Changes to a minibinder against a Filomicrobium DUF6455 domain-containing protein

Target sequence: MDWPRFRHVERQARRLSDMIEKLDVDTLSLIRLRQGNAYAEARTKCLHCTNAAECLEWLENWPHGGEPAAFCPIISLLESCRRSSKTASNAPL

Starting binder: DFDLEEIKKEIKELIKQIDKEESEIIKNNFEQYNKDFKEQINEAIENGASPGKIFEIYMVFHLEMKKMKKIIKKLIKEEKNN

Co-folded model of the target and the binder:
């Protein structure tokens, strides 16, 4: 499994989890949101993402990017579960 | 693939160890994972994707299942500490 293409595939597959880590998103809060539907939608959107190359560039330029990438279709969802933006906490819906 | 079926079995067993309400959340995610995988494979075949491309889809879903397994284990630990 040392073929260079497979290493690229692994980097592509880790984009969502790397975004969660870099943005300091509370993963358990994200999983619990809307009875699990929020996380499921986020994963599905990342699977079909047409901006994956831009996402990888932002991740590779970390920490210089700072703020979330404008090309990420789930950025509002991730920001809602960031530890730095938990002023409202995980209020029940 | 064998690896994908093995990790699916492990996830199903781990789900039994979670509180009933939390297990419904995880089951919803698990079912959506399986639907997304099936759709990705079917679309790839319909578009004439190479065997290497299909293998990439399997790799992606296997890695995602590993992450789900870690999340479930974290939930199990949280419940035992409460």
């Amino acid at each position: 499994m040392d073929w260079p293409r497979f290493r690229h595939v692994e980097r592509q597959a880790r984009r969502l989890s790397d975004m969660i880590e870099k943005l300091d998103v509370d993963t358990l809060s994200l999983i619990r949101l809307r009875q699990g539907n929020a996380y499921a939608e986020a994963r599905t959107k990342c699977l079909h993402c047409t901006n994956a190359a831009e996402c990888l560039e932002w991740l590779e330029n970390w920490p210089h990017g700072g703020e979330p990438a404008a090309f990420c279709p789930i950025i509002s969802l991730l920001e809602s579960c960031r530890r730095s933006s938990k002023t409202a906490s995980n209020a029940p819906l | 693939d064998f690896d994908l079926e093995e990790i699916k079995k492990e996830i199903k067993e781990l789900i039994k160890q979670i509180d009933k309400e939390e297990s419904e959340i995880i089951k919803n995610n698990f079912e959506q994972y399986n639907k997304d995988f099936k759709e990705q494979i079917n679309e790839a075949i319909e578009n004439g994707a190479s065997p290497g491309k299909i293998f990439e889809i399997y790799m992606v879903f296997h890695l995602e299942m590993k992450k789900m397994k870690k999340i479930i284990k974290k939930l199990i630990k949280e419940e035992k500490n409460n």

All structures and changes in binding described here were predicted by computation, not measured.

1. The first variant had aspartate in place of Asn29, which hydrogen-bonded from binder helix 2 to the backbone of target Gly36 and Ala40. Predicted binding was greatly reduced, and the starting binder remained the working design. No reliable pose emerged, perhaps because aspartate brings a charge and cannot donate hydrogen bonds.

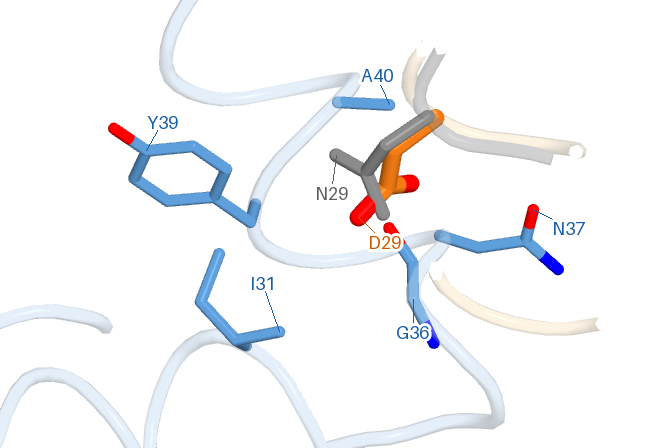
Aspartate (orange) in place of Asn29 (gray), overlaid on the earlier pose, with target residues including Gly36 and Ala40 in blue. In every panel, a dashed line is a polar contact in that particular model; the text follows the consensus of the predictions, so the two can differ.

2. Valine went in place of Ile25, a helix 2 residue lying against target Ile31 and Gln35. Predicted binding improved, and this became the working design. Val25 met target Arg32 in a shifted pose, where binder Asp36 gained a salt bridge to target Arg43 and binder Asn29 traded its bond to target Gly36 for packing on Ile31. The smaller side chain may have let the helix settle better.

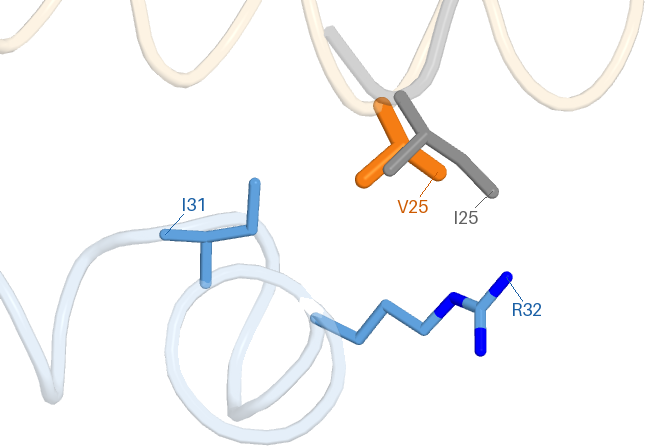
Valine in place of Ile25, overlaid in the new pose, with target Ile31 and Arg32.

3. Alanine was tried in place of Glu64, on helix 3, which hydrogen-bonded to target Tyr39 and formed a salt bridge with Arg43. The change reduced predicted binding and was dropped. Ala64 only grazed target Arg43, and the loss of both polar links probably explains the result.

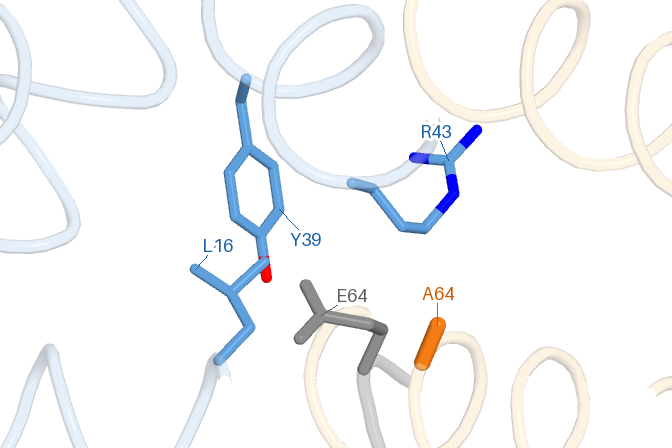
Alanine in place of Glu64, with target Tyr39 and Arg43.

4. Next came aspartate in place of Glu64, the same partner of target Tyr39 and Arg43. Predicted binding fell sharply, so glutamate stayed. The complex could not be modelled with confidence. Aspartate keeps the charge but is one carbon shorter, suggesting that reach matters, though this does not explain why it fared worse than alanine.

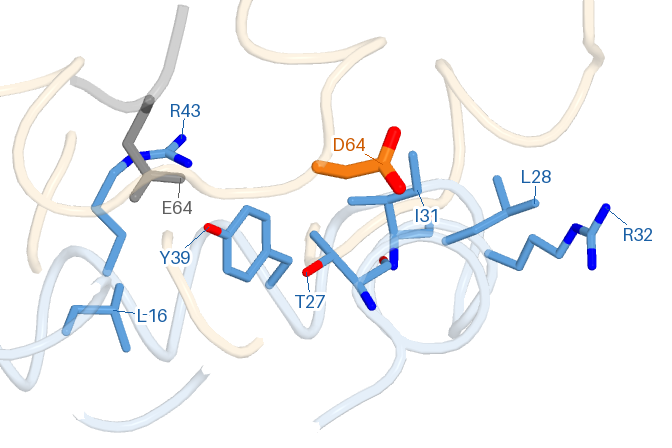
Aspartate in place of Glu64, overlaid on the earlier pose, with target Tyr39 and Arg43.

5. This variant had phenylalanine in place of Tyr33 (helix 2), which grazed target Arg43, and threonine in place of Leu63 (helix 3), which rested on target Ala13 and Arg14. Together they greatly reduced predicted binding, and neither was kept. The pose was uncertain, and either the lost hydroxyl or the lost leucine bulk could have contributed.

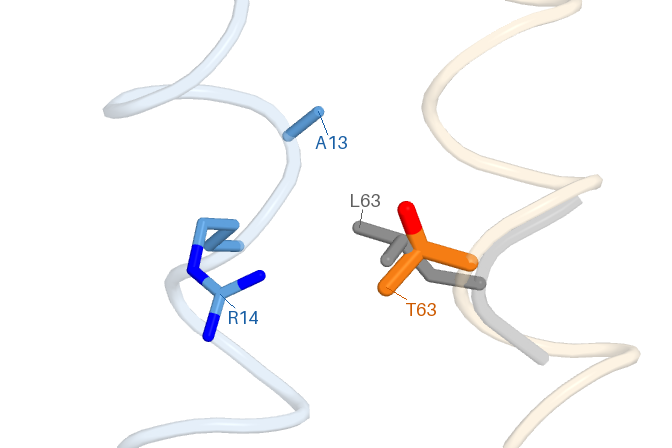
Threonine in place of Leu63, overlaid on the earlier pose, with target Ala13 and Arg14.

6. Glutamine was put in place of Leu75, which packed from helix 3 against target Leu28. A large reduction in predicted binding ruled it out. No dependable pose was found; a polar amide is probably a poor partner for that hydrophobic surface.

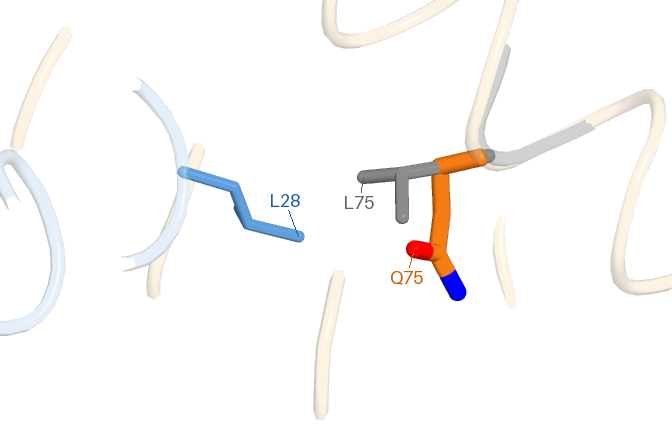
Glutamine in place of Leu75, overlaid on the earlier pose, with target Leu28.

7. Glutamate went in place of Lys53, a helix 3 residue hydrogen-bonded to the backbone of target Leu47. Predicted binding was reduced, and lysine was retained. The binder shifted, leaving Glu53 just brushing target Trp3. Glutamate cannot donate to a backbone carbonyl, which may account for the loss.

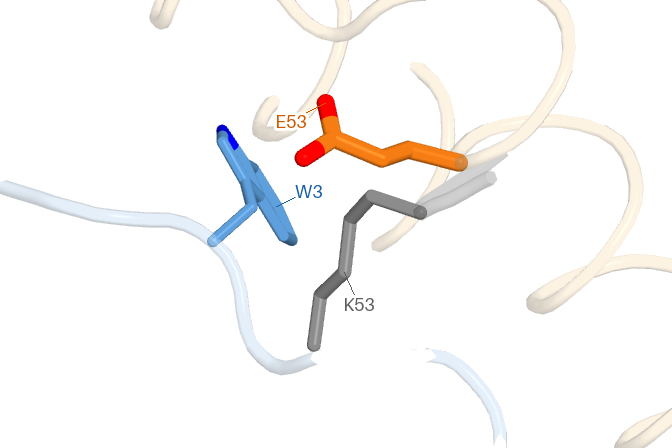
Glutamate in place of Lys53, overlaid in the new pose, with target Trp3.

8. The next change was alanine in place of Glu22, the helix 2 salt-bridge partner of target Arg32. It was discarded after predicted binding dropped steeply. There was no trustworthy pose, plausibly because a methyl group offers the arginine no polar partner.

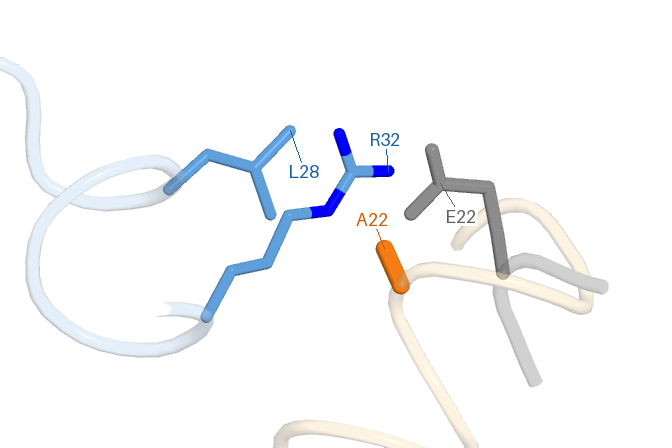
Alanine in place of Glu22, with target Leu28 and Arg32.

9. Helix 3 received lysine in place of Glu56, which lay against target Gln12 and Ala13, and proline in place of Lys74, which sat near the like charge of target Arg83. Predicted binding was much reduced, and both were abandoned. The pose was unresolved. Proline may have disrupted the helix, or lysine may have been repelled by target arginines, but the effects could not be separated.

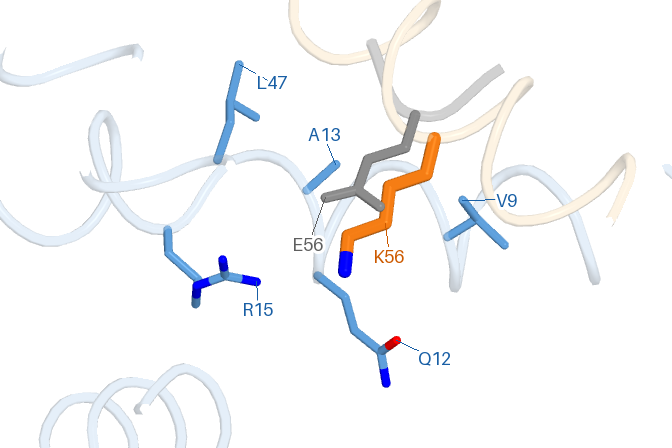
Lysine in place of Glu56, with target Gln12, Ala13 and Arg15.

10. Tryptophan was introduced in place of Ile57, which touched target Leu47 from helix 3. This greatly reduced predicted binding and was not adopted. Trp57 found no stable contact, the pose moved, and binder Asp36 lost its salt bridge to target Arg43. The ring was probably too bulky for this site.

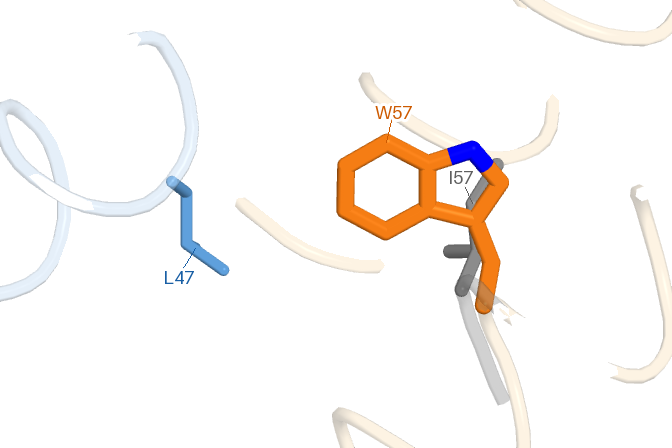
Tryptophan in place of Ile57, overlaid in the new pose, with target Leu47.

11. Isoleucine was tried in place of Asn29, which by then packed against target Ile31. With predicted binding improved, the variant became the working design. In a shifted pose, Ile29 reached target Ile31, Gly36 and Tyr39, while binder Asn28 gained hydrogen bonds to the target's Gln35 backbone and Asn37. This patch appeared to prefer a nonpolar side chain, consistent with the aspartate result.

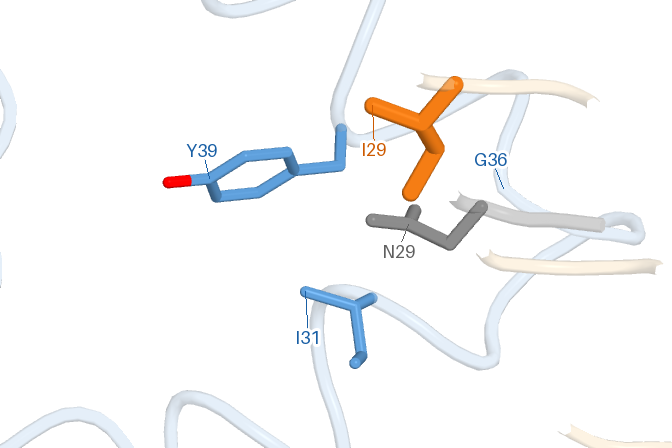
Isoleucine in place of Asn29, with target Ile31, Gly36 and Tyr39.

12. This variant combined asparagine in place of Glu22, still paired with target Arg32, and leucine in place of Phe55, which lay on target Phe6 from helix 3. The pair improved predicted binding, and both joined the working design. Asn22 hydrogen-bonded to target Arg32, Leu55 had no lasting contact, and binder Glu56 gained packing and a salt bridge with target Arg5. That new link may have helped, but neither change could be credited alone.

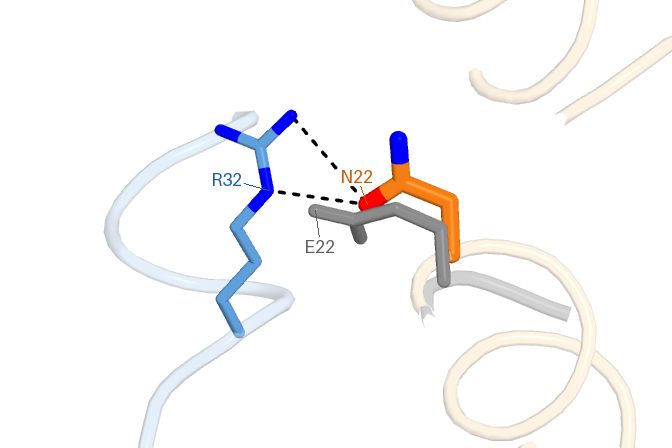
Asparagine in place of Glu22, with target Arg32.

13. Lysine went in place of Tyr33, which now packed against target Ala40 and Arg43. Predicted binding was greatly reduced, so tyrosine stayed. Lys33 hydrogen-bonded to target Thr44, but the salt bridge from binder Asp36 to target Arg43 disappeared. Losing the ring and adding positive charge near that arginine probably both hurt.

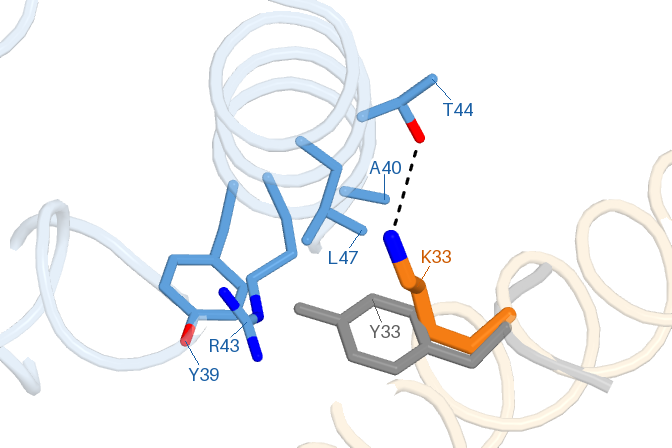
Lysine in place of Tyr33, with target Ala40, Arg43 and Thr44.

14. Tyrosine was put in place of Asp36, helix 2's salt-bridge partner for target Arg43, and glutamine in place of Ile71, which packed from helix 3 on target Thr27, Ile31 and Tyr39. Predicted binding fell a long way, and neither change was kept. Tyr36 contacted target Thr44, Leu47 and His48, Gln71 scarcely reached Thr27, and binder Glu78 lost its salt bridge to target Arg32. The new contacts apparently could not offset the lost charge pairs and hydrophobic packing.

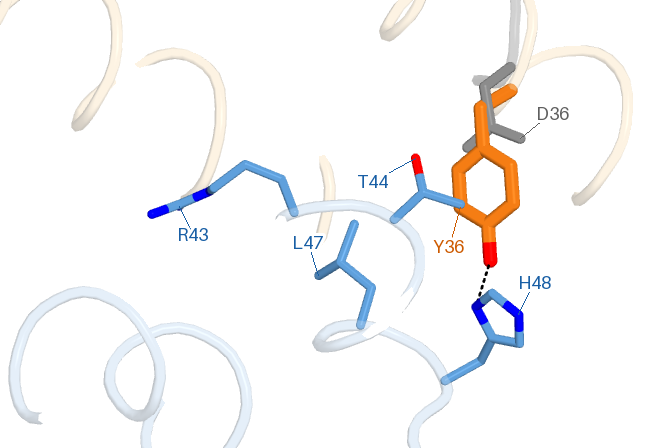
Tyrosine in place of Asp36, with target Arg43, Thr44, Leu47 and His48.

15. Threonine went in place of Gly52, a helix 3 residue in marginal contact with target Arg5. Predicted binding was essentially unchanged, and the working design kept glycine. Thr52 packed against that arginine, but the contact seemed to add little.

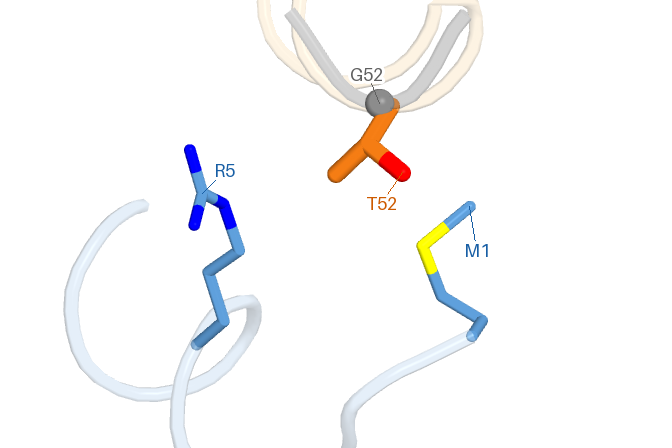
Threonine in place of Gly52, with target Met1 and Arg5.

16. Helix 3 was given histidine in place of Met59, which lay on target Phe6 and Val9, and valine in place of Glu64, salt-bridged to target Arg43. A steep reduction in predicted binding excluded the pair. His59 retained only target Val9, and Val64 packed on target Arg43 and Leu47. Arg43 lost its salt bridges to both binder positions 36 and 64, a likely cost given the earlier Glu64 variants, though histidine may also have contributed.

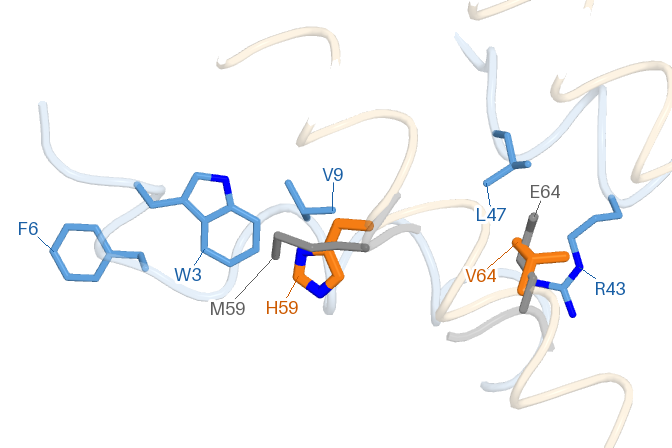
Histidine in place of Met59 and valine in place of Glu64, with target Phe6, Val9, Arg43 and Leu47.

17. Tyrosine was tried in place of Asn22, which hydrogen-bonded to target Arg32. Predicted binding was reduced, and asparagine remained. Tyr22 packed on target Ile31 and Arg32, and the arginine's salt bridge passed from binder Glu78 to Glu21. The ring may have disturbed a polar arrangement better served by a smaller hydrogen-bond acceptor.

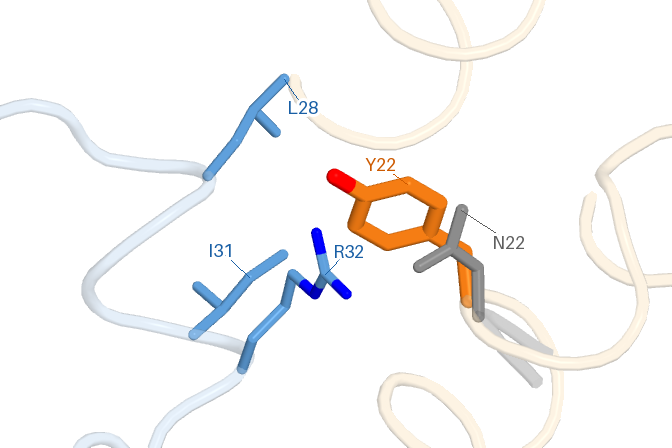
Tyrosine in place of Asn22, with target Leu28, Ile31 and Arg32.

The best design was variant 12, carrying Asn22, Val25, Ile29 and Leu55. Its interface was modelled with confidence, and its predicted binding was greatly improved over the start.

Final binder: DFDLEEIKKEIKELIKQIDKENSEVIKNIFEQYNKDFKEQINEAIENGASPGKILEIYMVFHLEMKKMKKIIKKLIKEEKNN

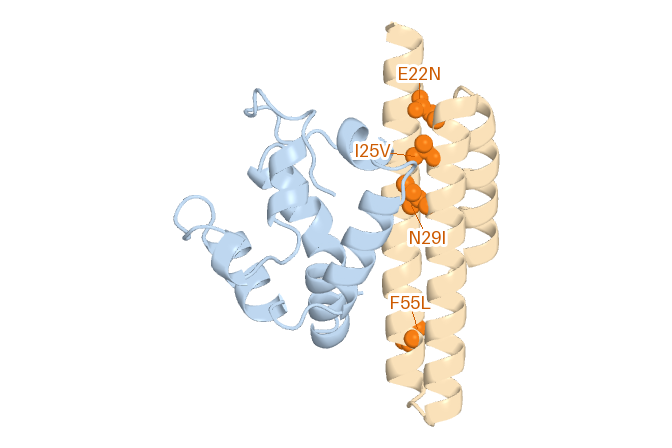
The final complex, with the target pale blue, the binder pale orange and the changed side chains as orange spheres.

Against this target, the predictions favored aliphatic side chains on the hydrophobic surface: binder Val25, Ile29 and Ile71 around target Ile31, and binder Leu75 on target Leu28. Binder Met59 and Leu63 covered target Phe6, Val9 and Ala13, although neither was changed alone.

The target's arginines were best met by acidic or polar partners. Target Arg43 took binder Asp36 and the long reach of Glu64, with Tyr33 packed alongside. Target Arg32 took binder Glu78 and a hydrogen-bond acceptor at position 22, while target Arg5 paired with binder Glu56.

The predictions argued against shortening binder Glu64, or introducing negative charge at 29 or 53, lysine at 33, glutamine at 75, alanine at 22, or bulky rings at 22 or 57. Proline within helix 3 was suspect too, though it was tried only alongside another change.